Q: The target is a DUF5618 domain-containing protein from Bacteroidota: MKKKDSIEKARQYVEKAKKILEKNGKFYEATETYQNNKCVKRAGNRLWKACLIALEAAFPNVEGKGRILVDKYKEVAQCDKKLHDCIFNTYYITYLAMGYDGTSVKTITDVGFEYANLLIDHCAILCNQQKI

The starting minibinder is: QKKETLEYLLKELFSLYYRLLKRILEDSSSDDGDDEDDIEKRKEKIEDLPPLFMRILSKILAKLQ

Computed backbone of the complex, before any changes:
Amino acid sequence: MKKKDSIEKARQYVEKAKKILEKNGKFYEATETYQNNKCVKRAGNRLWKACLIALEAAFPNVEGKGRILVDKYKEVAQCDKKLHDCIFNTYYITYLAMGYDGTSVKTITDVGFEYANLLIDHCAILCNQQKI
Amino acid sequence: QKKETLEYLLKELFSLYYRLLKRILEDSSSDDGDDEDDIEKRKEKIEDLPPLFMRILSKILAKLQ
Repeated sequence: MKKKDSIEKARQYVEKAKKILEKNGKFYEATETYQNNKCVKRAGNRLWKACLIALEAAFPNVEGKGRILVDKYKEVAQCDKKLHDCIFNTYYITYLAMGYDGTSVKTITDVGFEYANLLIDHCAILCNQQKI
Repeated sequence: QKKETLEYLLKELFSLYYRLLKRILEDSSSDDGDDEDDIEKRKEKIEDLPPLFMRILSKILAKLQ
């Protein structure tokens, strides 16, 4: 899969995560909270998968599993300070707070989308700069 | 109403911060990682949390303005 197609796939996963929350989150406006935590878990898992797709496109030679893989991505991302600094925060919100915990708080999920998009945007920049 | 909602959201934010910190500390203790690389990685993860916390806090507080 070409890097441009991978970045587009990552953005499609972000959009799928957004639709999951909009359609099935059972949003309670008075507290700005989602009542369906399983739905938040699904959205968070898709957001983090989107980030992994983008990271793989930008750094195709990185191998690993789980937390070790995230550590390796942070190390190789030193070439882009904003990406390097946000990788674990993106992981903490999308994978742990949303995917594992199923947070009810819309403000937290909003930050999850913001960080995922920031991460993907910087991966896209790196893909455009890379030589053949 | 807004005050009660704010108190709830702040409580959830602090709960998140505590759980993330606890997970970082527990992962370090479950690794037999007393080497300097593991200690430095744990410190870096802990130092990543305040910017995330402040970003979420700022958004919650902005809803009062």

A: All structures and effects here come from computation rather than experiment.

Q: Would you expect the binder edits K41→Y + L52→T to help it engage the target?

A: No, they should hinder it severely. K41 forms a salt bridge with target E75, and L52 nestles against target N89, I93 and Y115. The variant has no reliable placement, so its contacts are unknown. Smaller, polar threonine may suit that largely nonpolar patch poorly, but either edit could be responsible.

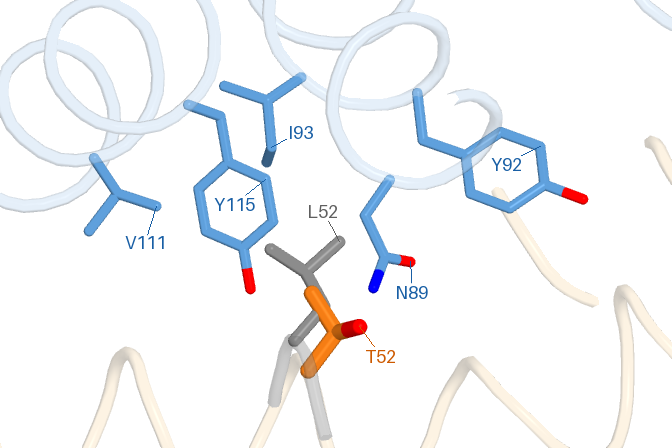
L52→T, laid onto the earlier pose near target N89, I93 and Y115, with the old side chain gray, the new one orange and target residues blue. The close-ups each come from a single predicted structure, whose polar contacts are dashed; the description keeps to bonds found in a majority of the models.

Q: What happens to binding in the D48→E variant?

A: It likely goes up, making this the best design so far. Position 48, in the binder's second helix, keeps its salt bridge with target K74 and loses a backbone hydrogen bond to target N89. Longer glutamate may reach the lysine more comfortably.

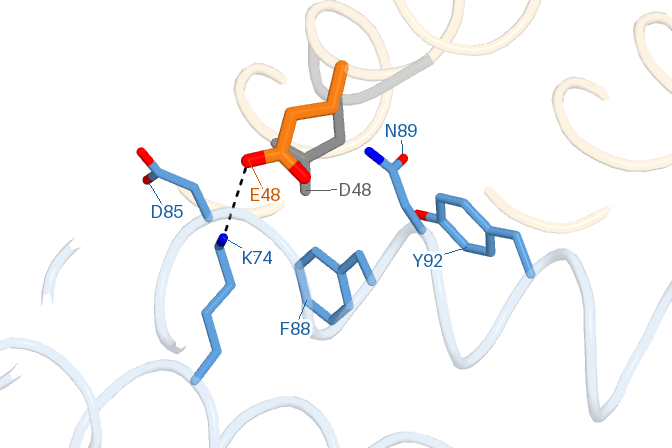
D48→E near target K74 and N89.

Q: Is binding better after K45→E, or not?

A: Not. It's predicted to be worse. K45 pairs with target D71 while sitting near the like charge of target R67. Glutamate reverses this, pairing with R67 but facing D71. Binder D27 also stops resting against R67, so the new pairing may come at a neighbor's expense.

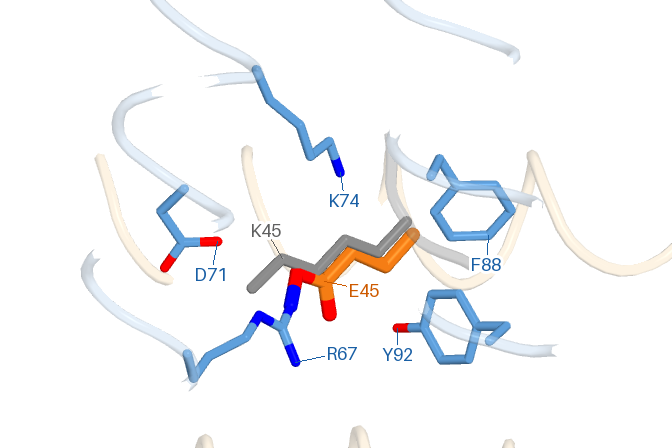
K45→E near target R67, D71 and F88.

Q: Would you expect K45→G + K63→S to help?

A: No, they should hinder engagement. Glycine gives up contact with target D71 and F88, and serine loses K63's salt bridges with target E32 and D110. Either loss could matter, and glycine also tends to loosen helices.

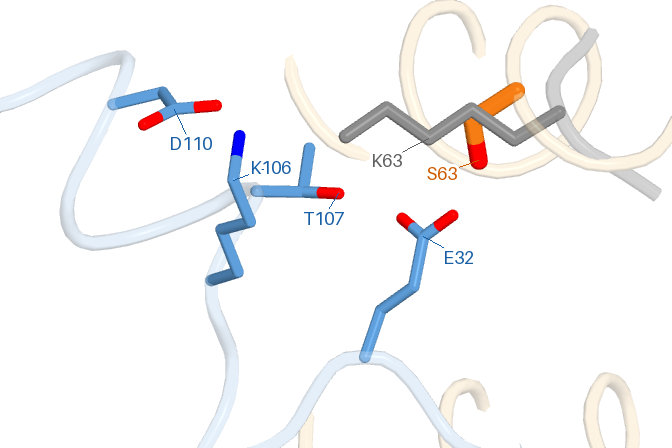
K63→S near target E32 and D110.

Q: What happens to binding with R19→K?

A: It likely stays put, so R19 remains. In the binder's first helix, arginine forms a salt bridge with target D101, which lysine only grazes. That bridge appears dispensable.

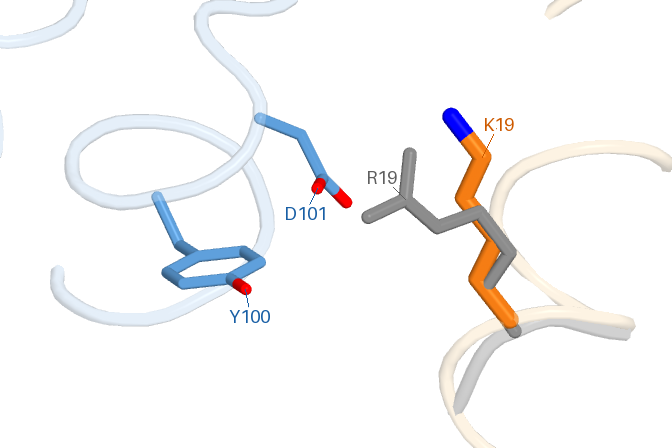
R19→K near target D101.

Q: Is binding better after R55→Y?

A: Better, yes, as modelled, and the edit is kept. In the second helix, tyrosine trades a salt bridge with target E114 for a hydrogen bond, and lies against target V111, E114 and Y115. The broader contact seems to outweigh binder K59 also losing its bridge to E114.

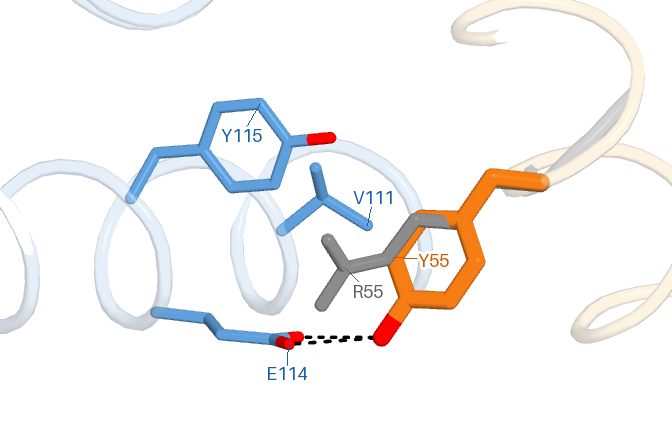
R55→Y near target V111, E114 and Y115.

Q: Would you expect K45→R + L52→V + Y55→F to help?

A: No, they should hinder engagement greatly. Arginine keeps the charge at 45, valine shortens 52, and phenylalanine removes the hydroxyl that bonds to target E114. With no dependable bound arrangement, contacts cannot assign blame, though the earlier design that shortens L52 fares similarly.

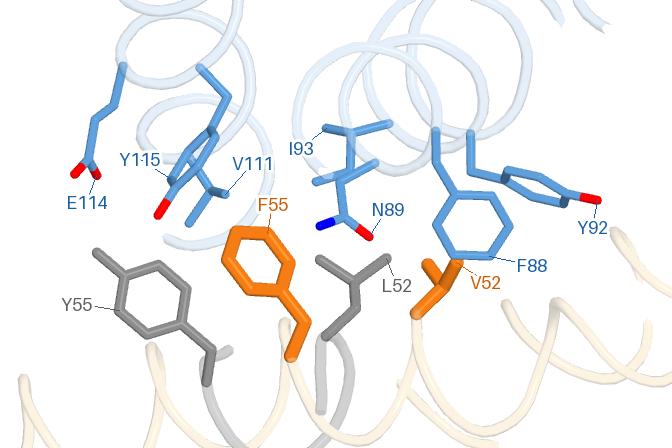
Y55→F + L52→V near target I93, V111, E114 and Y115.

Q: What happens to binding with R19→F?

A: It likely goes down. The ring leaves target D101 for target L96 and Y100, while binder R23 loses contact with L96. Since lysine is tolerated without the salt bridge, the trouble may be a rigid ring crowding its neighbor.

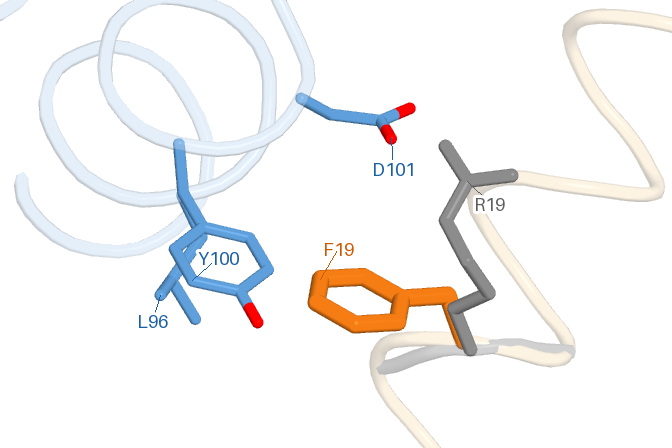
R19→F near target L96, Y100 and D101.

Q: Is binding better after K59→E?

A: Not. It's predicted to be much worse. K59 lies against target V111, whereas glutamate merely brushes target T107. Putting a negative charge near target E114 may add repulsion to the lost packing.

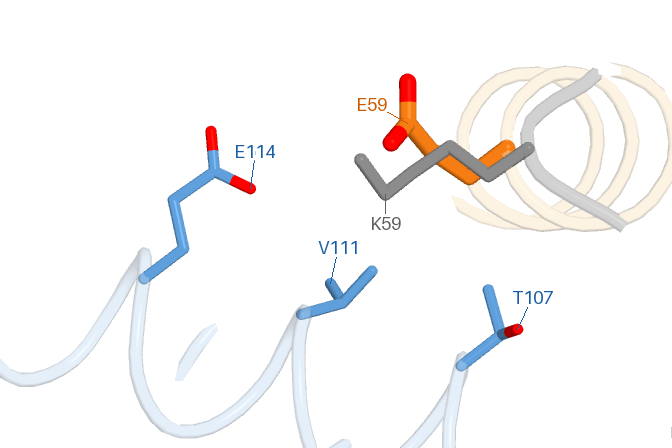
K59→E near target T107, V111 and E114.

Q: Would you expect R19→M to help?

A: No, predicted engagement seems unaffected, and R19 stays. Methionine replaces the salt bridge with packing against target L96 and D101. A long, flexible side chain appears sufficient here, charged or not.

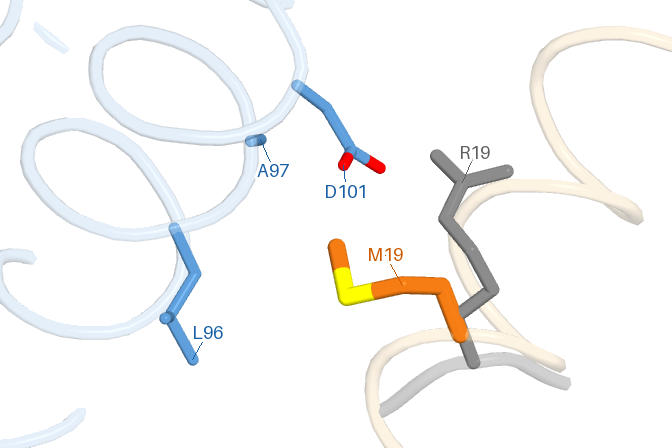
R19→M near target L96 and D101.

Q: What happens to binding with Y8→K + R19→K?

A: It likely goes down. Y8, in the first helix, touches target T33 and hydrogen-bonds to target S104, while K8 makes no lasting contact. K19 again only skims target D101. Because R19→K alone changes little, losing the tyrosine is the probable cause.

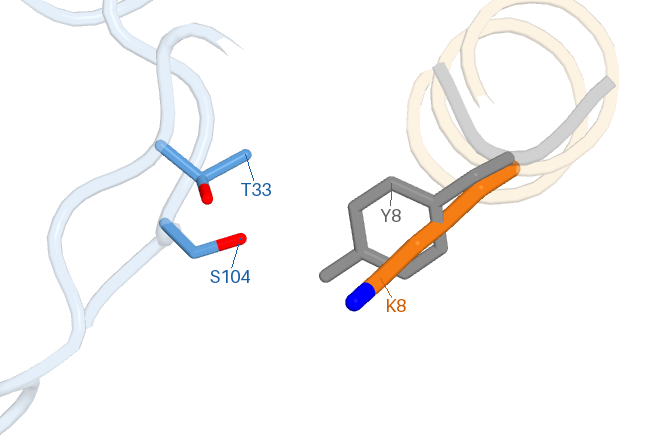
Y8→K near target T33 and S104.

Q: Is binding better after K45→N + E48→W?

A: Not. The prediction is far worse. The salt bridges from these positions to target D71 and K74 disappear. Asparagine hydrogen-bonds to target K74 and Y92, and tryptophan spreads across target D85, F88, N89 and Y92. Meanwhile, binder E44 loses K74 and binder L52 loses target Y115, so the bulky ring may be displacing the helix.

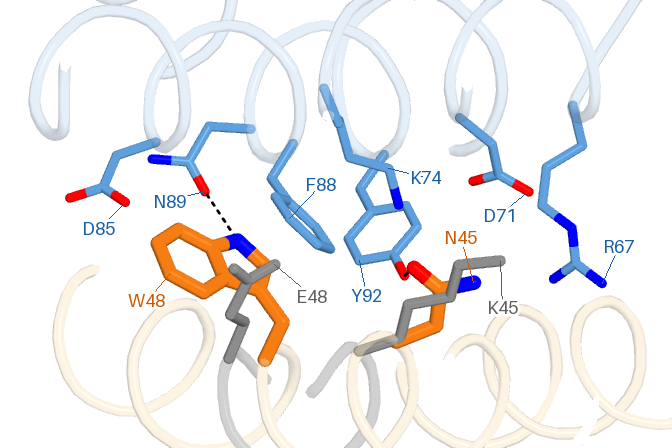
E48→W + K45→N near target K74, F88, N89 and Y92.

Q: Would you expect T5→V + L20→Y to help?

A: Yes, they should, and both enter the best design so far. Valine touches target T31 as threonine does. In the first helix, Y20 keeps leucine's contacts with target Y92 and L96, and adds hydrogen bonds to target D101 and the backbone of target L96 and A97. That makes tyrosine the likelier contributor, though neither edit is tried alone.

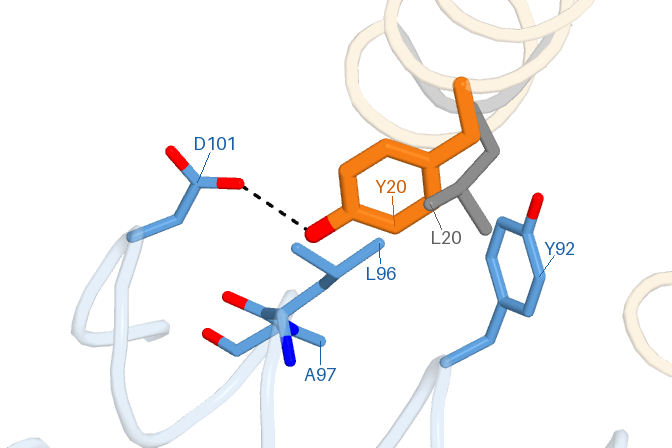
L20→Y near target Y92, L96, A97 and D101.

Q: What happens to binding with R19→K + I56→V?

A: It likely stays put, and neither edit is adopted here. Lysine now retains the salt bridge with target D101, and valine meets target V111 just as isoleucine does.

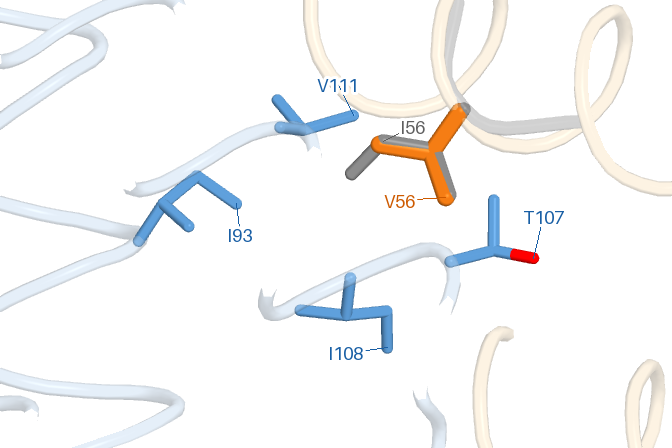
I56→V near target V111.

Q: Is binding better after K45→L?

A: Not. It's computed to be worse. Leucine keeps contact with target F88 but loses target D71 and R67, and binder E44 loses its hydrogen bond to target H84. A purely nonpolar side chain seems a poor match for these charged surroundings.

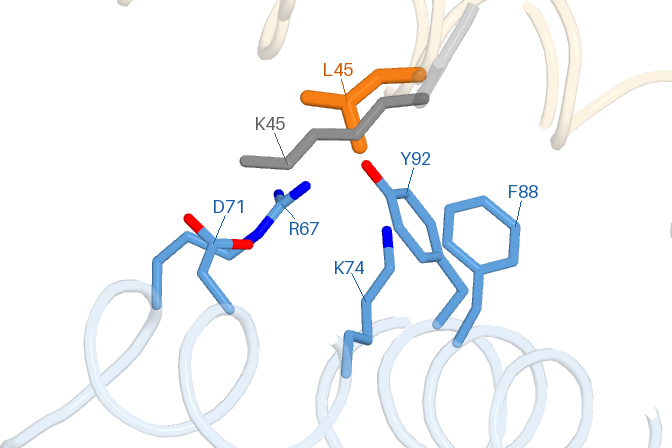
K45→L near target R67, D71 and F88.

Q: Would you expect L13→A + D31→E to help?

A: No, they should hinder engagement. L13 has only glancing contact with target I108, which alanine loses, and binder loop position 31 has no stable contact either way. Farther off, binder K45 and K63 lose contacts with target R67 and T107, respectively. The edited positions' own contacts explain little, though L13 might support the binder's fold.

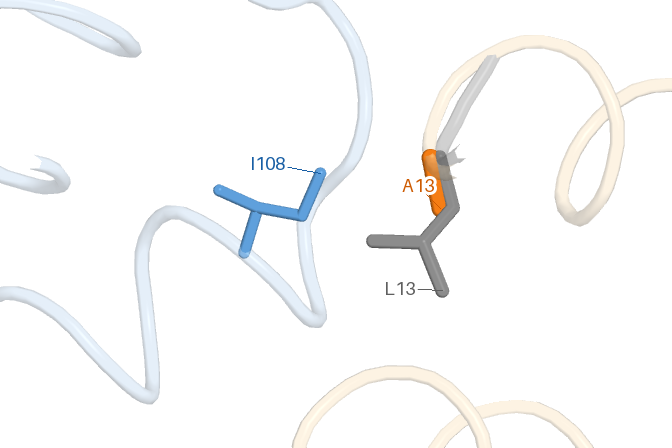
L13→A near target I108.

Q: What happens to binding with K45→N + E48→M + I56→V?

A: It likely goes up, and all three are carried forward. N45 hydrogen-bonds to target K74 and keeps contact with target F88, without lysine's like charge near target R67. M48 gives up the K74 salt bridge to lie along target H84, D85 and F88, removing a negative charge beside D85. V56 still touches target V111. Binder E44 now pairs with K74, and binder K59 with target E114. This design alone cannot apportion the gain.

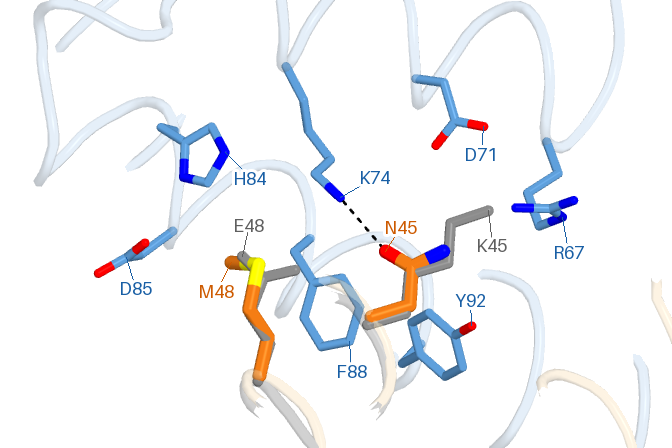
E48→M + K45→N near target K74, H84, D85 and F88.

Q: Is binding better after M48→E?

A: Not. It's predicted to be much worse. Glutamate restores the salt bridge with target K74 but again sits near the negative charge of target D85. Binder L52 loses target Y115, and binder K59 loses its bridge to target E114. Methionine therefore seems important, at least alongside N45 and V56.

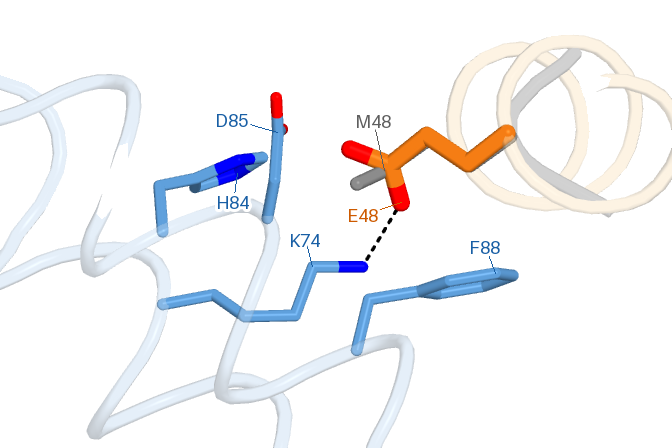
M48→E near target K74, H84, D85 and F88.

Q: Which design is best overall?

A: The one carrying T5→V + L20→Y + K45→N + D48→M + R55→Y + I56→V. Its predicted binding is far better than the start's, with a confidently modelled interface.

Its sequence is: QKKEVLEYLLKELFSLYYRYLKRILEDSSSDDGDDEDDIEKRKENIEMLPPLFMYVLSKILAKLQ

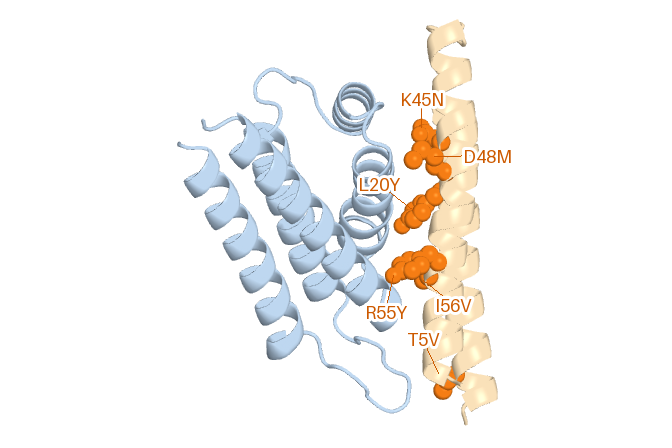
The final complex, with the target pale blue, the binder pale orange and side chains that differ from the start as orange spheres.

Q: What does this target want from a binder?

A: The predictions favor tyrosines that combine packing with hydrogen bonding: binder Y55 at target V111, E114 and Y115, probably binder Y8 at target S104, and probably binder Y20 at target L96, A97 and D101. Between them, binder L49, L52 and V56 give nonpolar cover to target F88, Y92, I93 and V111.

Near target K74 and D85, they favor a neutral, polar asparagine at binder position 45 together with a flexible methionine at 48, while binder E44 supplies the charge for K74. Lysine suits binder position 59, near target E114, and possibly 63, near target E32 and D110. Binder position 19 accepts arginine, lysine or methionine, and 56 accepts isoleucine or valine.

They disfavor glutamate at 45 or 59, glutamate at 48 alongside N45, leucine at 45 and phenylalanine at 19. Tryptophan at 48 and shorter side chains at 52 also look risky, though that evidence comes only from combined edits.